Q: What are we starting from? I have these two sequences.

Target, the HotDog-fold thioesterase domain of acyl-coenzyme A thioesterase 13 from Asteroideae: MTTTVVSKELLPETAANVTRFITHCGGGPEVSEKYEGEGFSSDLIRSVLKVQHIHRGRVTCILTVKPYVCNAYNTFHGGAVGSIAEMVAIACARTVVKTDKELFLGELSISYLAAAVSQAEVIVDASIVRSGRNLTVVAIEFKLKDSERLNYLCRATFYNMPVASL

Starting minibinder, 67 residues: GYHVRIRFFPNAGRGPARPRFRLSPEFLERLRRAETAEELEALLQEHARALFGGRNVTVIVDVSEIR

The predicted pose of the binder on its target:
């Protein structure tokens, strides 16, 4: 059982929005219903993530490597790493970037260091590396919960764009 | 291991320029089967265009080996 821990320095609305983004594709229930039939792979990814901690500049989730996100060798699909990293990185960025800015993902890098096996619990730990007026950089680590072995190391670079320009 | 760098550029014009990387079971299996950096790069480019419509975002993928 996973209990979400939210720091006192973070507004409850922000924590709720981050939690909803992870569990419901970044929107309210109405938006989630519209996209669930069309967002098959997004729904699949959301089914294996639970939010653990939400702090200003840091979000952690627990990833459970279920068989349906594994390849034929019972290891976590390497391609899913990118989708999860982006999702958690956006959540992390939203703890410091106000909603009057849109986050444009300009770069995502992934180092595939070790494959996570089926049934593994993986801590997906995103933290702000730098956040400025125009740019937000997030580091994302995928570590096995029990051993803390680093399986994937990611970095996401977002451009903070005015909402009107998007 | 290997290292993948994906860069996204908004195209000029109207319409959404927000890339969203979505995974399907079929795409995941194709990623698993890629044997060369060139195959992986092509597959990621193909997937990005399908998910984003291709016309509002340009995607460049680089793959290198980790020693």
């Amino acid at each position: 059982m996973t209990t979400t821990v939210v720091s006192k320095e973070l507004l409850p609305e922000t924590a709720a929005n981050v939690t909803r983004f992870i569990t419901h594709c970044g929107g309210g229930p109405e938006v989630s219903e519209k996209y669930e039939g069309e967002g098959f792979s997004s729904d699949l990814i959301r089914s294996v993530l639970k939010v653990q901690h939400i702090h200003r500049g840091r979000v952690t989730c627990i990833l459970t490597v279920k068989p349906y996100v594994c390849n034929a060798y019972n290891t976590f699909h390497g391609g899913a790493v990118g989708s999860i990293a982006e999702m958690v990185a956006i959540a992390c960025a939203r703890t410091v970037v106000k909603t009057d800015k849109e986050l444009f993902l300009g770069e995502l890098s992934i180092s595939y260091l070790a494959a996570a096996v089926s049934q593994a619990e993986v801590i997906v730990d995103a933290s702000i590396v730098r956040s400025g007026r125009n740019l937000t950089v997030v580091a994302i680590e995928f570590k096995l919960k029990d051993s803390e072995r680093l399986n994937y190391l990611c970095r996401a670079t977002f451009y903070n764009m005015p909402v009107a320009s998007l | 291991g290997y290292h993948v760098r994906i860069r996204f550029f908004p195209n000029a014009g109207r319409g959404p320029a927000r890339p969203r990387f979505r995974l399907s079971p079929e795409f995941l299996e194709r990623l698993r089967r890629a044997e060369t950096a060139e195959e992986l790069e092509a597959l990621l480019q193909e997937h990005a265009r399908a998910l984003f419509g291709g016309r509002n975002v340009t995607v460049i993928v680089d793959v290198s080996e980790i020693r």

A: The binder's first strand pairs with a target strand running from Phe104 to Tyr112. The following loop and first helix lie against a neighbouring target surface that includes Phe40, His77, Gly79 and Ser83. Every structure and binding outcome here is computed rather than measured.

Q: The first candidate is Tyr2→Phe. What happens?

A: Binder Tyr2, in the first strand, shares a backbone hydrogen bond with target Tyr112. Predicted affinity is about the same, so the starting design remains the current lead. Phe2 keeps the bond and also rests against Tyr112, suggesting that the hydroxyl is dispensable.

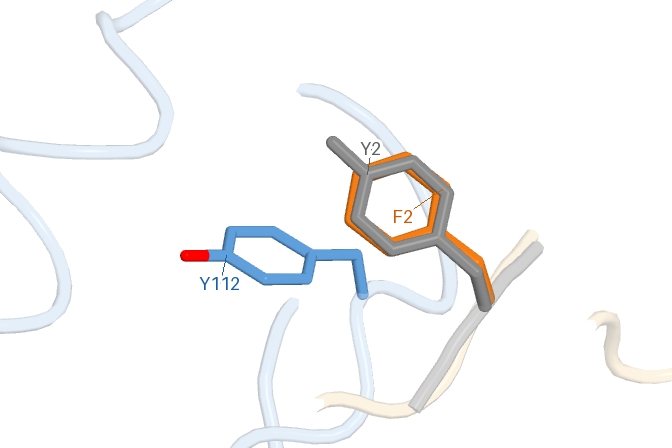
Tyr2→Phe beside target Tyr112, with the old side chain gray, the new one orange and target residues blue. Throughout, dashed lines are the polar contacts of just the one model drawn; the description keeps to bonds found in a majority of the models.

Q: What about Pro10→Gly?

A: Pro10, further along that strand, leans on target Phe104. This substitution is predicted to impair binding and is dropped. The candidate cannot be placed reliably, so its contacts are unknown. Glycine may make the strand too flexible.

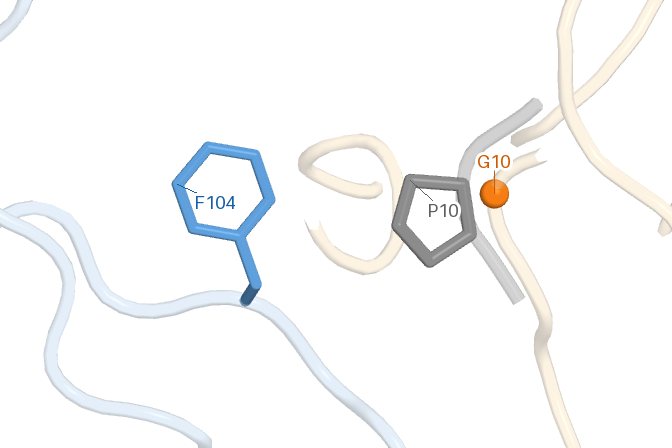
Pro10→Gly beside target Phe104.

Q: And Pro25→Arg, Arg32→Asp, Arg49→Asp and Ile66→Leu together?

A: In the first helix, Pro25 touches target Phe40, and Arg32 touches target Asn71 and Tyr73. Arg49, in the second helix, has no stable partner, while Ile66, in the tail, meets target Ser111. Predicted affinity rises, making this the current lead.

Asp32 keeps contact with Asn71 and hydrogen-bonds to target His77, which loses its bond to the backbone of binder Leu28. Arg25 and Leu66 retain the old partners, and Asp49 has none. A short hydrogen-bond acceptor plausibly suits this polar patch, but no single substitution can take the credit.

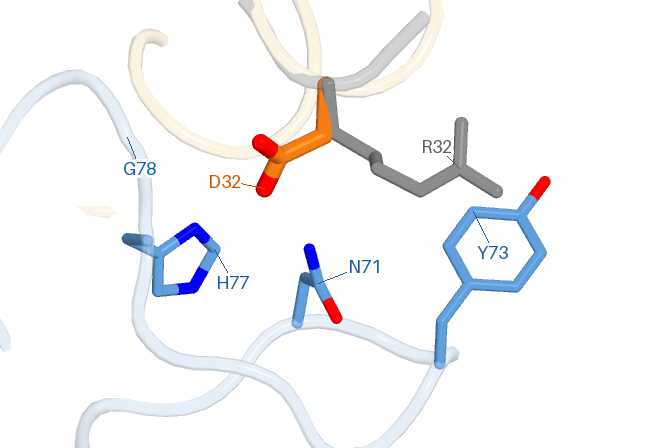
Arg32→Asp among target Asn71, Tyr73, His77 and Gly78.

Q: How does His3→Ile fare?

A: His3, in the first strand, hydrogen-bonds to target Ser111 and the backbone of target Ile110. Expected binding hardly moves, and histidine stays. Ile3 only grazes those residues, so the bonds may be worth little, or small shifts elsewhere may offset their loss.

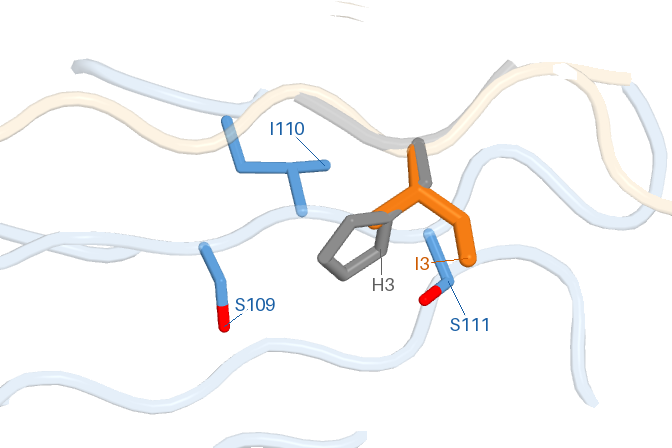
His3→Ile near target Ser109, Ile110 and Ser111.

Q: What does Pro10→Phe do?

A: It replaces the proline against target Phe104 with an aromatic ring. The candidate is expected to be a weaker binder and is set aside. Its position on the target is uncertain. Since both a tiny and a bulky replacement lose ground, proline's particular shape or backbone restraint probably matters.

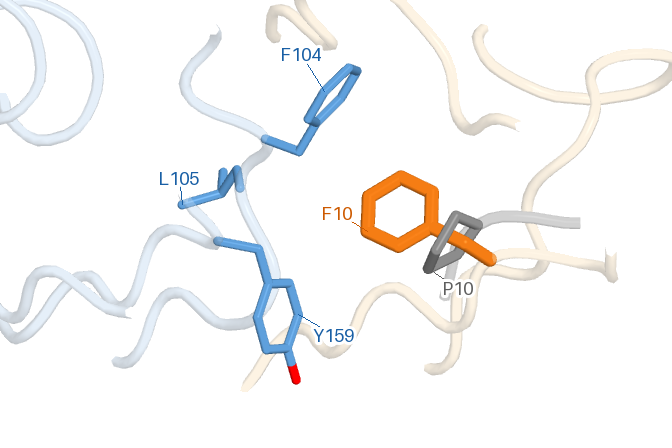
Pro10→Phe near target Phe104, Leu105 and Tyr159.

Q: And Leu44→Trp?

A: Leu44 sits in the second helix, with no consistent target contact. Predicted affinity rises sharply, and Trp44 joins the current lead. It reaches target Gly79 and Ile110, while the binder's loop adjusts: Arg20 meets target Ile90, Phe21 settles against target Glu86, and Leu23 leaves Gly79. The large indole probably fills space that leucine cannot span, where the target's glycine leaves room for a ring.

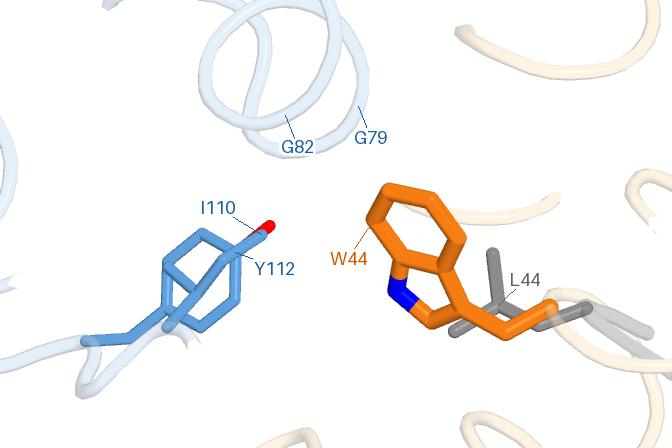
Leu44→Trp with target Gly79, Gly82, Ile110 and Tyr112.

Q: What comes of Arg5→Met, Ile6→Val, Arg25→Tyr and Trp44→Tyr?

A: In the first strand, Arg5 forms a salt bridge with target Glu107, and Ile6 pairs with the backbone of target Leu108. Arg25 touches target Phe40, and Trp44 touches target Gly79 and Ile110. The combination is predicted to impair binding severely and is discarded.

Met5 lies against target Glu107 and Ser109 without the charge pairing, and Val6 keeps the backbone bond. Tyr25 adds packing and a backbone bond with target Glu38, but Tyr44 has no lasting contact. Losing the salt bridge and the indole's reach could explain the result, though their effects cannot be separated.

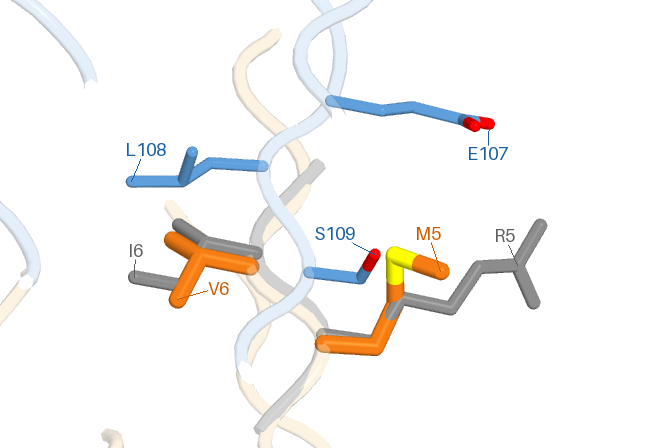
Arg5→Met and Ile6→Val along target Glu107, Leu108 and Ser109.

Q: What about Ala48→Leu?

A: Ala48, in the second helix, makes no regular contact with the target. This candidate is expected to be a stronger binder and becomes the current lead. Leu48 makes no such contact either. Elsewhere, binder Phe21 gains packing with target Gly82 but loses a hydrogen bond to target Ser83, and binder Arg22 loses a salt bridge to target Glu36. These contacts do not clearly explain the gain; leucine may improve the binder's own packing.

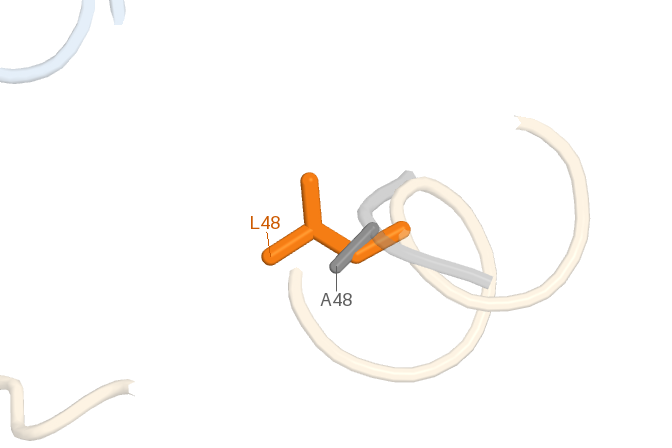
Ala48→Leu, with no target residue close enough to draw.

Q: How does Leu28→Arg turn out?

A: Leu28, in the first helix, nestles against target Phe40, His77 and Gly79. Predicted affinity falls steeply, so leucine is retained. Arg28 touches target Gly39, Phe40 and His77 but leaves Gly79. Binder Arg25 also loses Phe40, and binder Asp32 loses hydrogen bonds it has by now formed with target Asn71 and Gly78. A long, charged side chain seems to fit this snug spot poorly and to unsettle its neighbours.

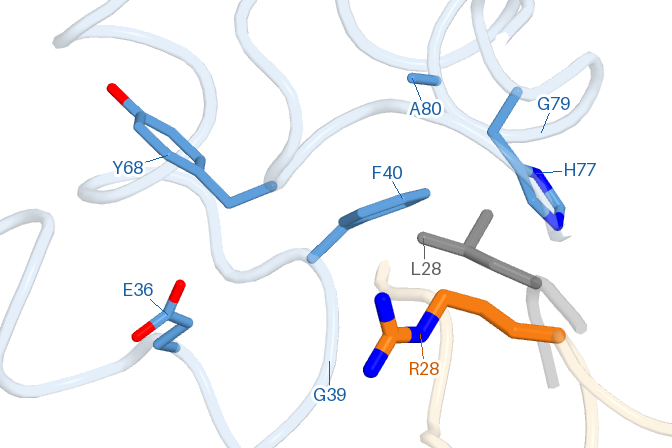
Leu28→Arg among target Gly39, Phe40, His77 and Gly79.

Q: And Arg22→His?

A: Loop residue Arg22 now rests on target Ser32. Predicted binding is essentially unchanged, and the current lead stands. His22 touches target Tyr35 instead, apparently trading one modest contact for another.

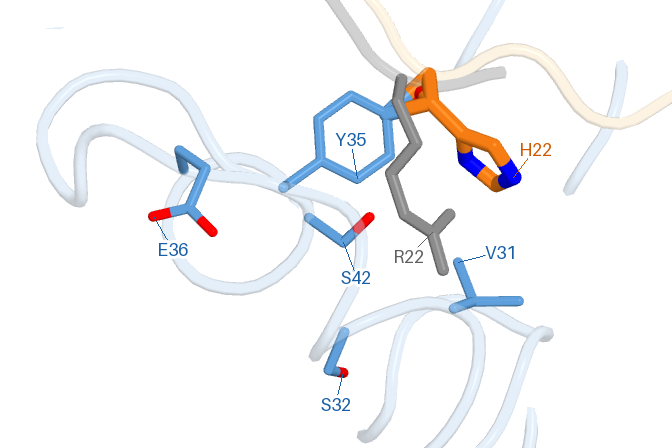
Arg22→His near target Ser32, Tyr35 and Glu36.

Q: What happens with Arg22→Leu, Leu23→Pro, Phe27→Tyr and Arg67→Ser?

A: Arg22 touches target Ser32, and its loop neighbour Leu23 sits against target Ala80 and Ser83. Neither Phe27, in the first helix, nor the terminal Arg67 holds a target contact. The result is expected to be a much weaker binder and is not kept.

Leu22 meets target Val31, Pro23 merely brushes target Ser41 and Ser83, and the other two remain without partners. Proline may distort the loop while removing leucine's packing, although any of the substitutions could contribute.

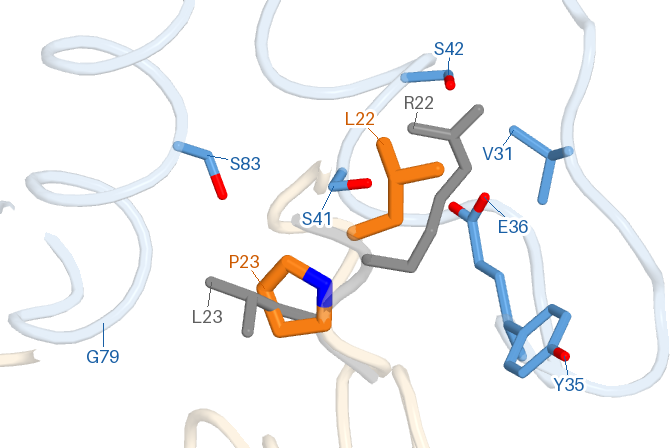
Leu23→Pro and Arg22→Leu near target Val31, Ser41 and Ser83.

Q: What about Arg18→Pro?

A: Arg18, in the loop, forms a salt bridge with target Glu102. Predicted affinity stays roughly level, so the substitution is not adopted. Pro18 rests on target Phe104 instead. Either that packing compensates, or the salt bridge adds little, as is common for charges exposed to water.

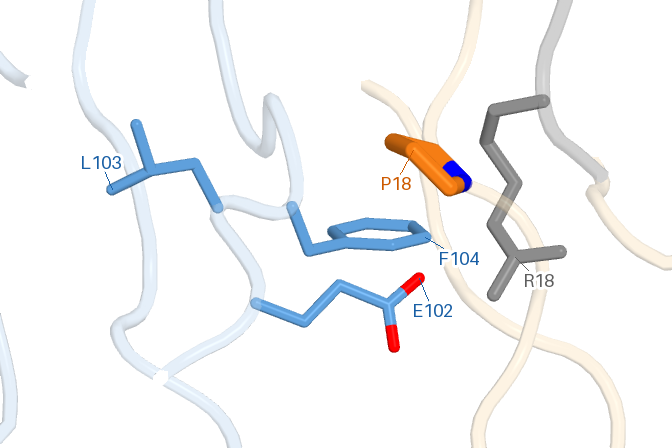
Arg18→Pro beside target Glu102, Leu103 and Phe104.

Q: And Arg5→His, Ile6→Gln, Arg18→Asn and Leu23→Ile?

A: The arginines pair with target Glu107 and Glu102 respectively, Ile6 bonds to the backbone of target Leu108, and Leu23 contacts target Ala80 and Ser83. Predicted affinity falls a long way, and the current lead is kept. No dependable bound arrangement emerges, so contacts cannot explain this. Removing both salt bridges while making a strand residue polar is one possible cause.

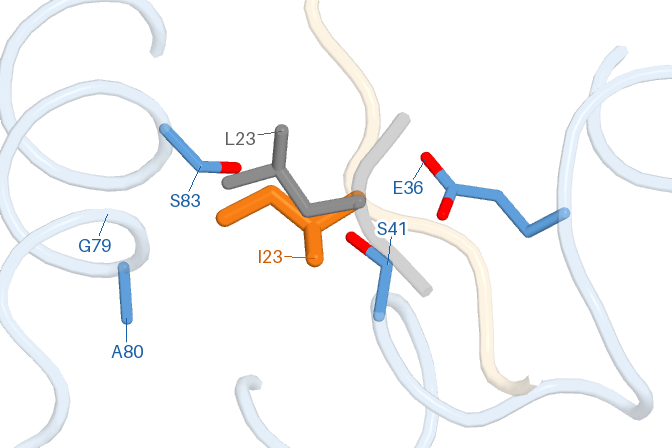
Leu23→Ile near target Gly79, Ala80 and Ser83, with the candidate laid onto the earlier design's pose.

Q: How does Gly15→Pro do?

A: Gly15 lies in the loop without a settled target partner. There is no appreciable change in predicted binding, and glycine remains. Pro15 touches target Phe104 and Met161, while binder Arg18 loses its bridge to target Glu102, so gain and loss may cancel.

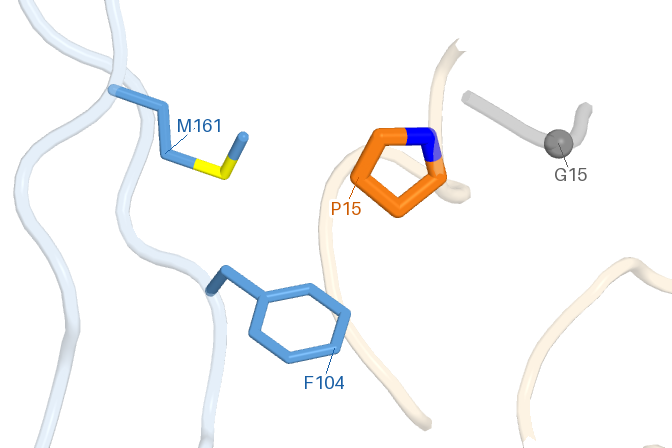
Gly15→Pro near target Phe104 and Met161, with the old binder laid onto the new pose.

Q: What of Leu23→Val, Ser24→Asp, Glu29→Asp and Asp32→Arg?

A: Leu23 contacts target Ala80 and Ser83, and adjacent Ser24 skims target Glu36 and Phe40. In the first helix, Glu29 just reaches target His77, while Asp32 hydrogen-bonds to target Asn71, His77 and the Gly78 backbone. This set is predicted to impair binding greatly and is left behind.

Val23 and Asp24 make only glancing contacts, and Asp29 has none that persists. Arg32 lies against target Asn71, Ala72 and Tyr73 without the hydrogen bonds. Losing those bonds and loosening position 23 are plausible causes, though neither is isolated.

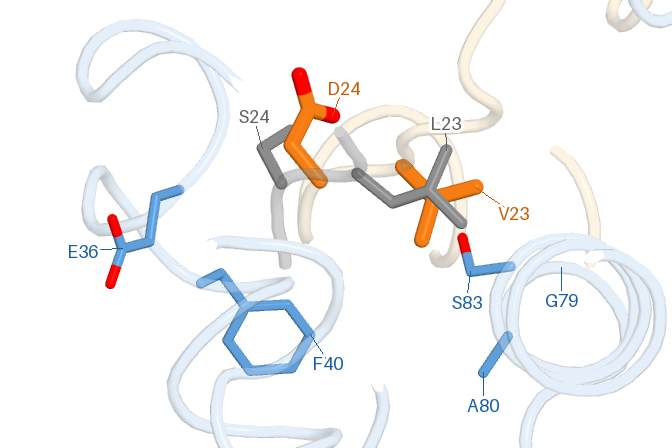
Leu23→Val and Ser24→Asp near target Phe40, Ala80 and Ser83.

Q: And Arg18→Gly, Phe21→Gln, Arg22→Lys and Leu28→Phe?

A: Arg18 pairs with target Glu102, and Arg22 touches target Ser32. Between them in the loop, Phe21 covers target Gly82, Ser83, Glu86 and Leu108. Leu28 meets target Phe40, His77 and Gly79. The candidate is expected to be a far weaker binder, so none of this carries forward.

Gly18 and Gln21 lose their hold on the target, Lys22 scarcely reaches target Glu38, and Phe28 keeps leucine's partners. Since Arg18 and Arg22 each tolerate a different replacement alone, losing the Phe21 ring is the likeliest cause, though unproven.

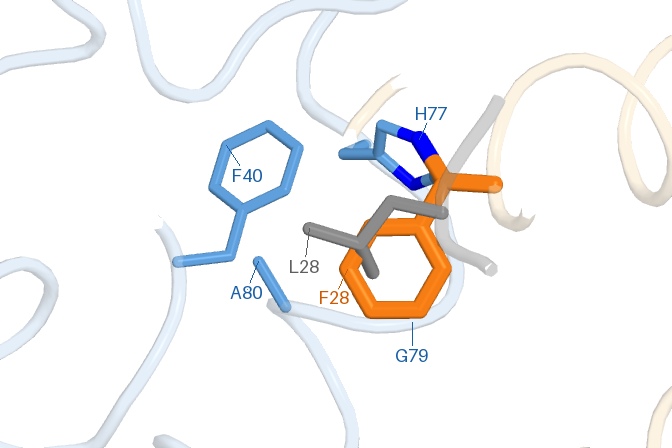
Leu28→Phe among target Phe40, His77, Gly79 and Ala80.

Q: Which design is best overall?

A: It is the one carrying Pro25→Arg, Arg32→Asp, Leu44→Trp, Ala48→Leu, Arg49→Asp and Ile66→Leu. Its predicted affinity is far above the starting design's, and its interface is modelled with confidence.

Final sequence: GYHVRIRFFPNAGRGPARPRFRLSREFLERLDRAETAEELEALWQEHLDALFGGRNVTVIVDVSELR

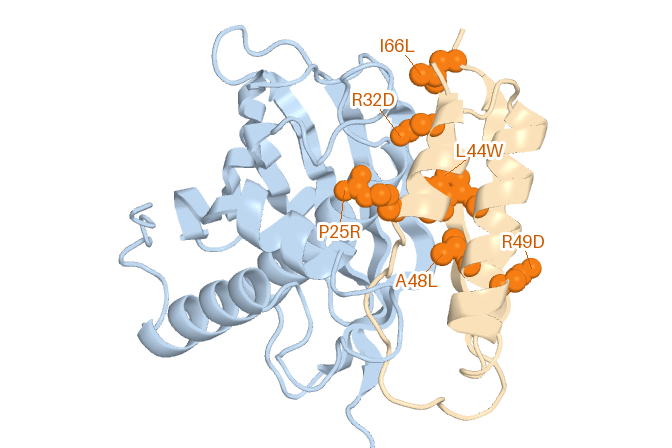
The whole final complex, with the target pale blue, the binder pale orange and side chains that differ from the start as orange spheres.

Q: So what does this target want from a binder?

A: The predictions favor a strand that pairs through binder positions 2, 4, 6 and 8 with the target's backbone from Gly106 to Tyr112, with proline at 10 against target Phe104 and probably a positive charge at 5 facing target Glu107.

Around target Gly79 to Glu86, they favor hydrophobic side chains: tryptophan at binder position 44 most clearly, leucine at 28, and, on evidence from combined substitutions, phenylalanine at 21 and leucine at 23. Aspartate at 32 appears to suit target Asn71 and His77, while leucine at 48 seems to help indirectly.

Binder positions 2, 3, 15, 18 and 22 each tolerate the single substitution tried. The predictions argue against glycine or phenylalanine at 10 and arginine at 28, and more tentatively against shrinking the side chains at 21, 23 or 44.